# Mutating a nanobody against acyl carrier protein AcpP

The target is the acyl carrier protein AcpP: MSDIAERVKKIVIDHLGVDAEKVSEGASFIDDLGADSLDTVELVMAFEEEFGVEIPDDAADSILTVGDAVKFIEKAQA

The starting nanobody, numbered sequentially rather than by an antibody scheme: EVQLVESGGGLVEAGGSLRLSCVASGLTFSNYEMAWFRQVPGQEREFVSHINSRKDRTYYADSVKGRFTISRDNAKNAMYLQMNELKPDDTAVYYCAAAARPFFQIRLPRGYAFWGQGTQVTVSS

Every structure and binding outcome here is a computed prediction, not a measurement.

## Step 1: E33D

The starting design is the first template, meaning the best design so far. Its Glu33, in CDR1, hydrogen-bonds to the target's Ser37 while lying near the like-charged Asp36. What happens if it is shortened to aspartate?

Result: The variant ranks lower and has no reliable predicted pose, so the template stays. Aspartate keeps the charge but may fall short of Ser37.

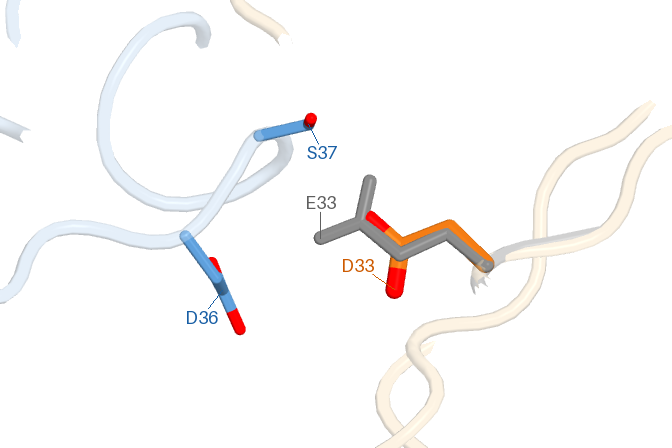
E33D overlaid on the template's pose near Asp36 and Ser37, with the old side chain gray, the new one orange and target residues blue. Only one of the repeated predictions is pictured each time, with dashes for its possible hydrogen bonds; the description keeps to bonds found in a majority of the models.

## Step 2: F103L and F104L

In CDR3, the backbone of Phe103 hydrogen-bonds to the target's Ser37, and Phe104 rests against its Phe29, Ile30, Thr40, Ile63 and Leu64. How do leucines compare?

Result: The pair is predicted to boost binding and enters the template. Leu103 keeps the Ser37 bond, and both leucine backbones bond to Thr40. Leu104 meets Ile30, Asp61, Ile63 and Leu64, while the binder's Gln105 gains a hydrogen bond to Asp57. Smaller hydrophobic side chains may let the loop settle closer, though neither mutation can be credited alone.

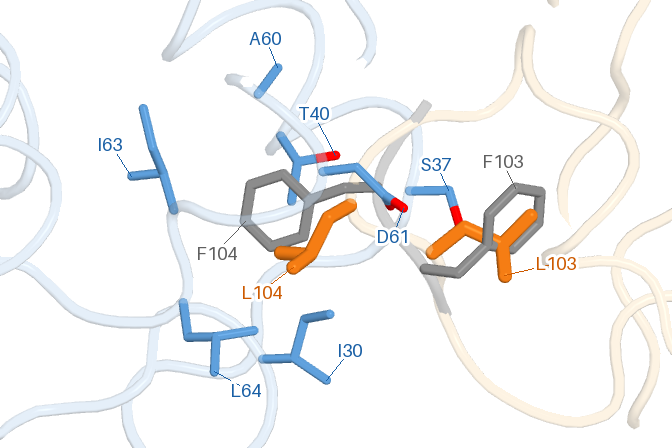
F103L and F104L with target residues Ile30, Ser37, Thr40, Asp61, Ile63 and Leu64.

## Step 3: E33N and T58S

The binder's Glu33 bonds to the target's Ser37, and Thr58 in CDR2 only grazes its Leu38. What do asparagine and serine do here?

Result: By the model, this variant is far less likely to bind, and its placement is uncertain. The template is kept. Asparagine is as short as aspartate, so lost reach is again plausible, but T58S may contribute.

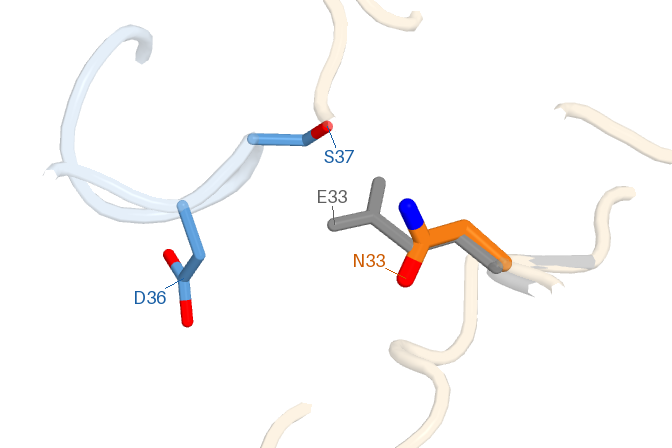
E33N beside the target's Asp36 and Ser37.

## Step 4: Q105S

Gln105 in CDR3 lies against the target's Asp57 and Asp61, hydrogen-bonding to the former. How does a small serine fare?

Result: The variant ranks higher and becomes the template. Ser105 only brushes those aspartates, and the binder's Leu104 loses its backbone bond to Thr40. The contacts do not explain the gain, though a compact side chain may be easier to accommodate.

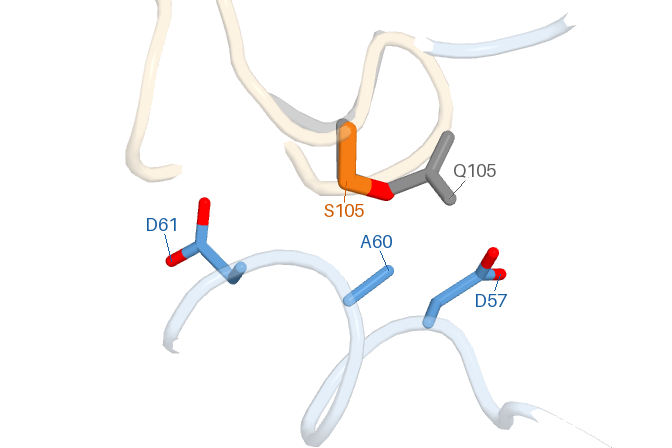
Q105S with the target's Asp57, Ala60 and Asp61.

## Step 5: L104F and L108T

Within CDR3, Leu104 now touches the target's Ile30, Asp61 and Leu64, and Leu108 its Asp57 and Asp61. What follows from restoring phenylalanine at 104 and placing threonine at 108?

Result: A much weaker binder is expected, with no dependable pose, and both mutations are dropped. Phe104 was accommodated in the starting design, so it may suit the altered loop poorly, or the β-branched Thr108 may be responsible.

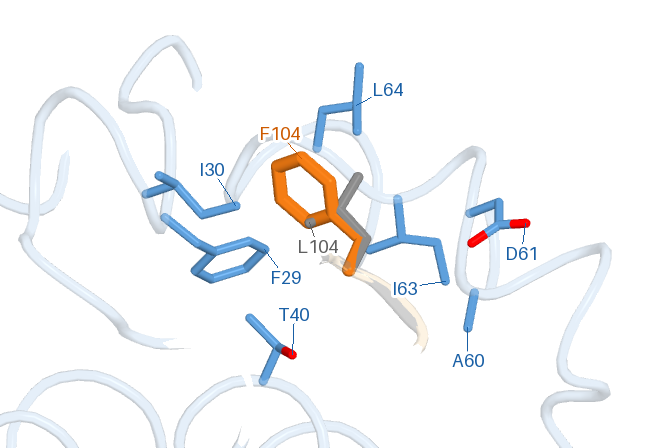
L104F among target residues including Phe29, Ile30, Thr40, Ile63 and Leu64.

## Step 6: R101P and L103G

Arg101 in CDR3 forms a salt bridge with the target's Asp31, and the Leu103 backbone bonds to its Ser37 and Thr40. What is the effect of proline and glycine?

Result: Together they are predicted to diminish binding sharply, and the template stands. No convincing complex emerges. Proline removes a complementary charge and glycine adds flexibility, either of which could unsettle the loop.

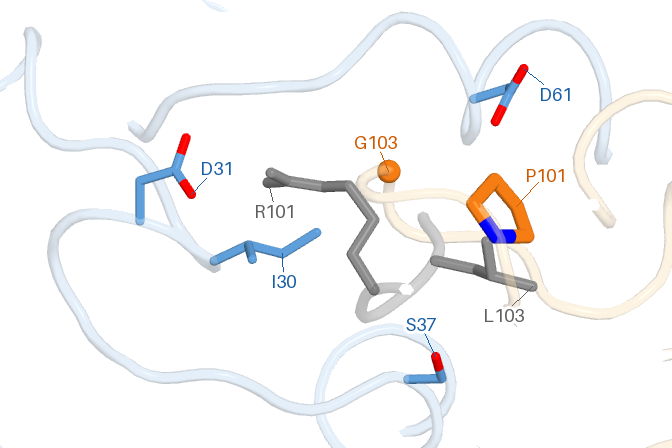
R101P and L103G overlaid on the template's pose near the target's Ile30, Asp31, Ser37 and Asp61.

## Step 7: I106R and R107Q

Ile106 in CDR3 sits against the target's Ser37 and Val41, while Arg107 pairs with its Asp57. What if the positive charge moves back one position, leaving glutamine at 107?

Result: The variant ranks far lower, lacks a trustworthy pose and is set aside. Net charge is unchanged, which suggests that placement matters: the pair puts a charge where hydrophobic Val41 was contacted and removes one beside Asp57.

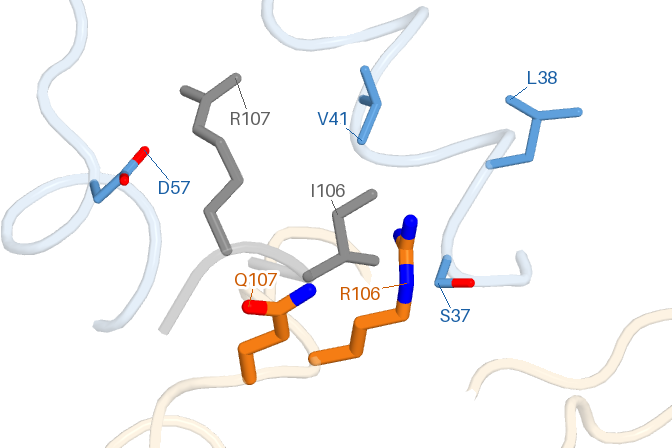
I106R and R107Q with the target's Ser37, Leu38, Val41 and Asp57.

## Step 8: E33Q

The binder's Glu33 bonds to the target's Ser37 but sits near its negative Asp36. How does glutamine, similar in length and neutral, compare?

Result: The mutation is expected to hurt and is not kept. Gln33 retains the Ser37 bond without the repulsion, and Leu104 regains its backbone bond to Thr40, but the binder's Arg101 loses its salt bridge to Asp31. Reach alone seems insufficient; glutamate's length and charge together may position the binder.

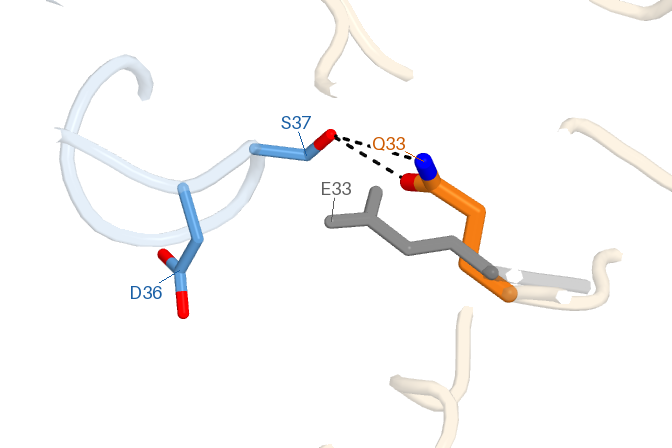
E33Q next to the target's Asp36 and Ser37.

## Step 9: R107N and R110Y

In CDR3, Arg107 makes a salt bridge with the target's Asp57, as Arg110 does with Asp58 and Asp61. What happens with neutral hydrogen-bond donors instead?

Result: The model makes this variant less likely to bind, so both arginines stay. Asn107 bonds to Asp57 and Tyr110 to Asp61, but the salt bridges are gone. Neutral donors probably compensate poorly on so acidic a patch, although each mutation's share is unknown.

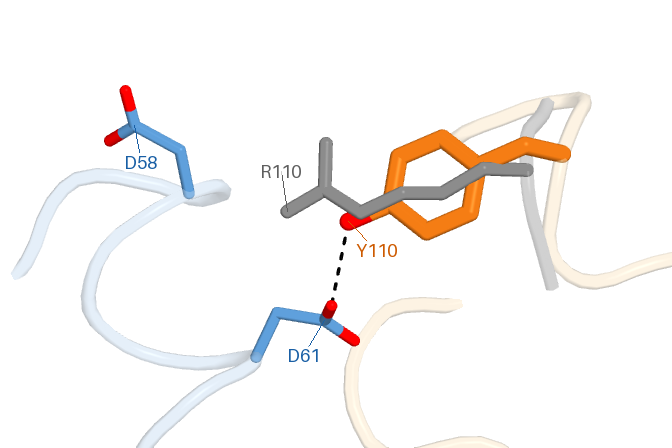
R110Y with the target's Asp58 and Asp61.

## Step 10: R57Q

Arg57 in CDR2 forms salt bridges with the target's Asp36, Asp39 and Glu42 and leans on its Leu38. What does glutamine change?

Result: Weaker binding is expected, and the template is unchanged. Gln57 loses the salt bridges and makes only glancing contact with Leu38. This lone mutation suggests that the acidic cluster favors a long, positive side chain.

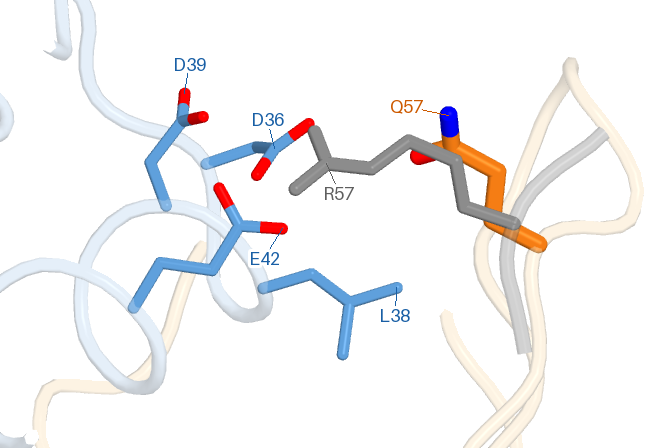
R57Q facing the target's Asp36, Leu38, Asp39 and Glu42.

## Step 11: L108P

Leu108 in CDR3 rests on the target's Asp57 and Asp61. How does the loop respond to proline?

Result: The mutation is expected to help and joins the template. Pro108 touches only Asp57, but the binder's Ser105 now sits against Asp57 and hydrogen-bonds to Asp61. Proline restricts the backbone and may hold the loop in a shape that presents this serine well.

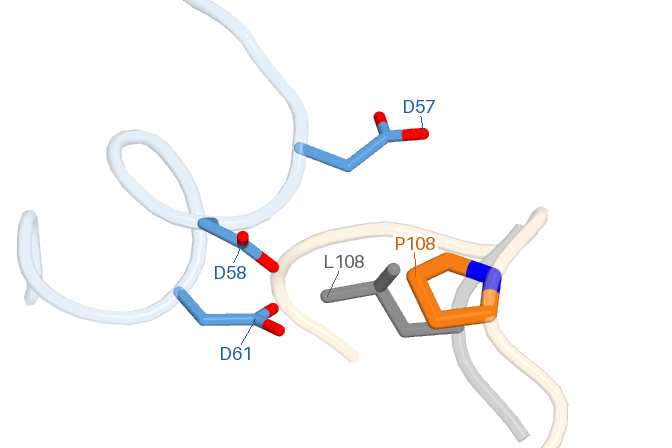
L108P near the target's Asp57, Asp58 and Asp61.

## Step 12: S105T and P108L

The binder's Ser105 bonds to the target's Asp61 through both backbone and side chain, and it and Pro108 touch Asp57. What comes of threonine at 105 with leucine back at 108?

Result: This pair ranks much lower and is discarded. Thr105 adds contact with Ala60 and keeps a hydrogen bond to Asp61, but loses the backbone one. Leu108 still touches Asp57, and Leu104 regains its Thr40 bond. Undoing the proline probably costs something, and threonine's extra methyl may shift the loop.

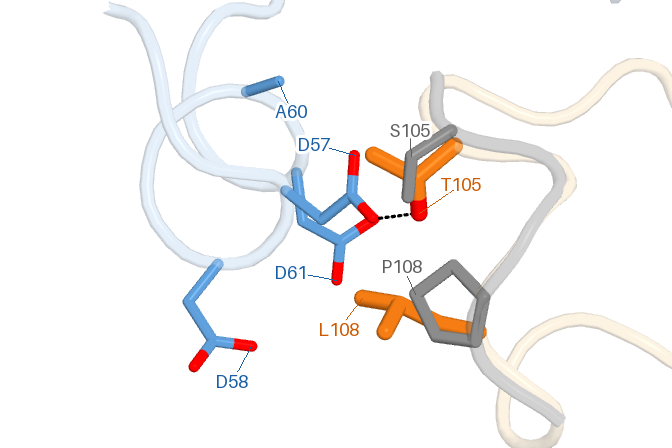
S105T and P108L with the target's Asp57, Asp58, Ala60 and Asp61.

## Step 13: L103F

The binder's Leu103 bonds through its backbone to the target's Ser37 and Thr40. What if the original phenylalanine returns?

Result: A steep drop in binding is predicted, with no well-defined pose, so leucine stays. The starting design accommodated Phe103, which suggests that the ring conflicts with the loop as it has since been remodelled.

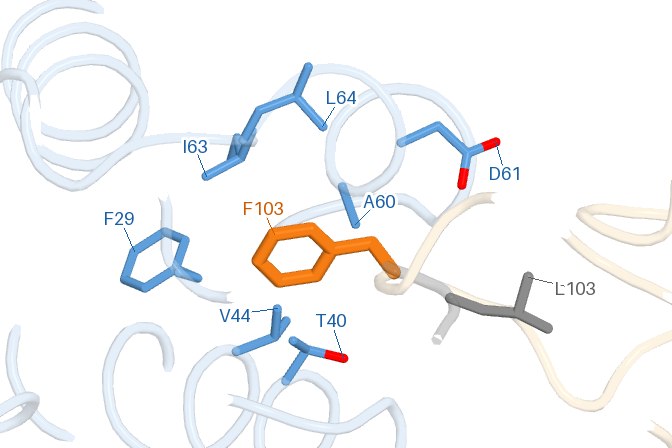
L103F with target residues including Phe29, Thr40, Val44, Ile63 and Leu64.

## Step 14: S105T and R107N

The binder's Ser105 bonds to the target's Asp61, and Arg107 pairs with its Asp57. How do threonine and asparagine fare with Pro108 in place?

Result: The variant is expected to be a weaker binder and is not adopted. Thr105 again gains Ala60 while losing the backbone bond to Asp61, and Asn107 scarcely reaches Asp57. Either the lost backbone bond or the lost salt bridge could account for the decline.

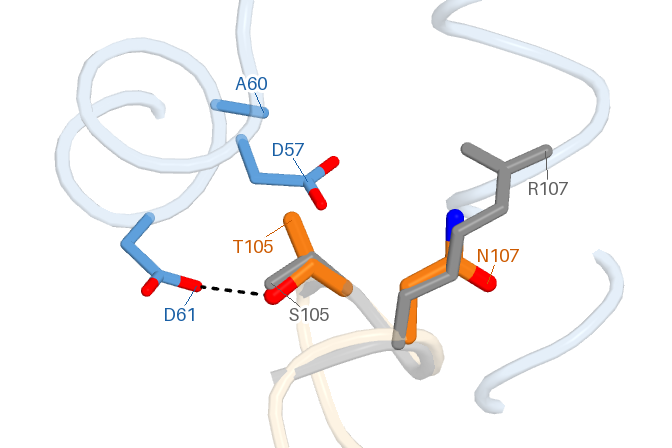
S105T and R107N beside the target's Asp57, Ala60 and Asp61.

## Step 15: R57S and P102V

The binder's Arg57 engages the target's Asp36, Asp39 and Glu42, while Pro102 in CDR3 nestles against its Ile30 and Asp36. What do serine and valine bring?

Result: The pair is expected to hurt badly, the model cannot place the binder with confidence, and the template remains. Losing Arg57 was already unfavorable in step 10. Serine is shorter still than glutamine, and valine may also loosen CDR3.

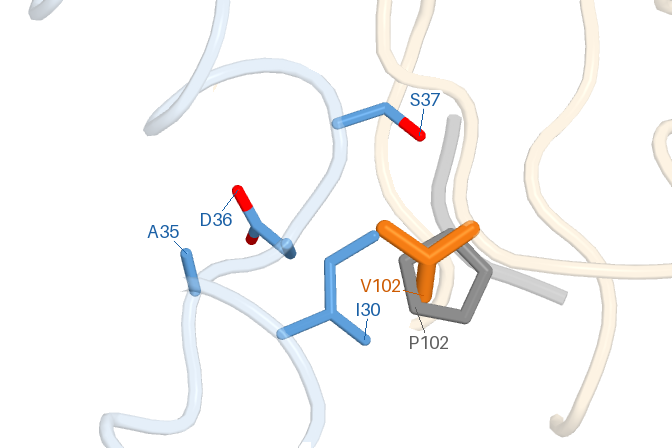
P102V with the target's Ile30, Ala35, Asp36 and Ser37.

## Step 16: T58W and G111N

Thr58 in CDR2 skims the target's Leu38, and Gly111 in CDR3 has no consistent target contact. What happens with the larger tryptophan and asparagine?

Result: This variant is more likely to bind, by the model, and becomes the template. Asn111 hydrogen-bonds to Asp61, and the binder's Glu33 fits more closely against Ser37. Trp58 still only skims Leu38. The new hydrogen bond is a plausible cause, but neither mutation is tested alone.

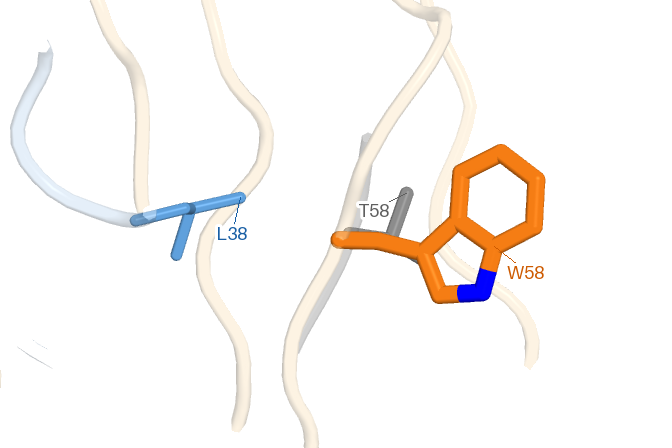
T58W near the target's Leu38.

## Step 17: L103N

The binder's Leu103 holds the target's Ser37 and Thr40 through backbone hydrogen bonds. How does a polar side chain of similar size do?

Result: It ranks far lower, and leucine is retained. Asn103 keeps those bonds, while Leu104 gains one to Thr40 and Ile106 gains contact with Leu38, so the contacts do not explain the loss. Leucine's hydrophobic side chain may support the loop in a way asparagine cannot.

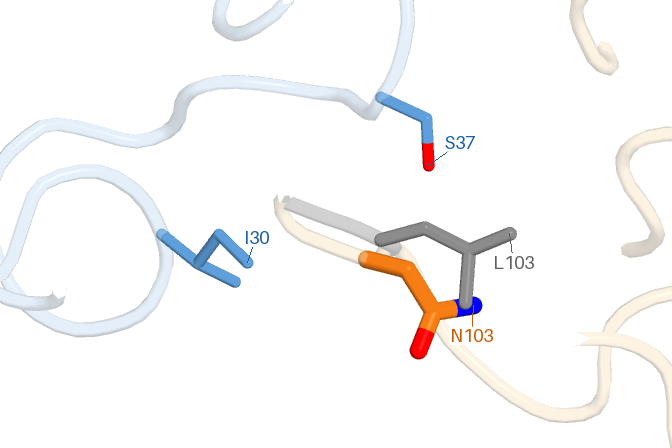
L103N with the target's Ile30 and Ser37.

## Step 18: L104P

The binder's Leu104 lies against the target's Ile30, Asp61 and Leu64. What does proline do at this position?

Result: The mutation is predicted to diminish binding greatly and yields no credible pose, leaving the template as it is. Proline has less reach toward Ile30 and Leu64, and it may distort the neighboring backbone that bonds to Ser37 and Thr40.

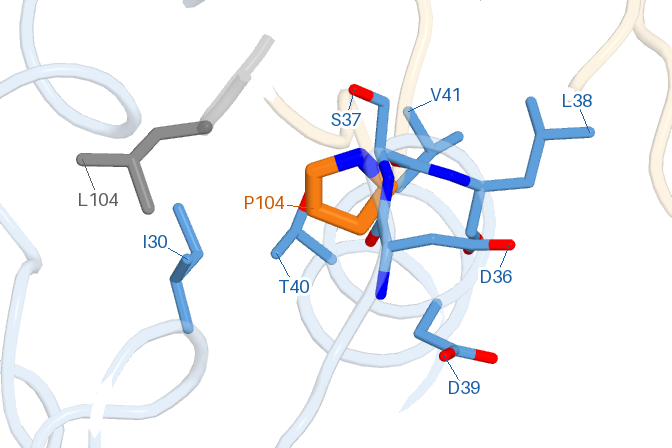
L104P overlaid on the template's pose near the target's Ile30 and Asp36 through Val41.

## The resulting design

The best design, from step 16, carries T58W, F103L, F104L, Q105S, L108P and G111N. It ranks far higher than the start, and its interface is predicted with confidence.

Its sequence is: EVQLVESGGGLVEAGGSLRLSCVASGLTFSNYEMAWFRQVPGQEREFVSHINSRKDRWYYADSVKGRFTISRDNAKNAMYLQMNELKPDDTAVYYCAAAARPLLSIRPPRNYAFWGQGTQVTVSS

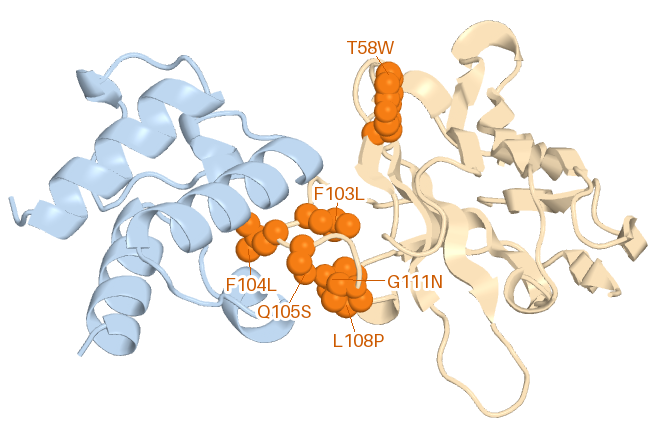
The whole final complex, with the target pale blue, the binder pale orange and side chains that differ from the start as orange spheres.

## What AcpP wants from a binder

The predictions favor positive charges placed against the target's acidic patches: the binder's Arg57 at Asp36, Asp39 and Glu42, Arg101 at Asp31, Arg107 at Asp57, and Arg110 at Asp58 and Asp61. Only Arg57 is tested alone. Binder position 33 is an exception, preferring glutamate for its bond to Ser37 despite the nearby Asp36.

Among these charges, the model favors a hydrophobic CDR3 core of moderate bulk. Leu103 anchors its backbone to the target's Ser37 and Thr40, Leu104 covers Ile30 and Leu64, and Pro102 and Ile106 meet Ile30 and Val41 respectively. Beside the target's Asp57 and Asp61, it favors a small serine at 105 and proline at 108, with Asn111, introduced alongside Trp58, as a further hydrogen-bond partner.

The predictions argue against neutralizing the arginines, shortening or neutralizing Glu33, putting phenylalanine or asparagine at 103 in the remodelled loop, and placing proline at 104. Threonine at 105 and arginine at 106 also look unfavorable, though both appear only in paired mutations.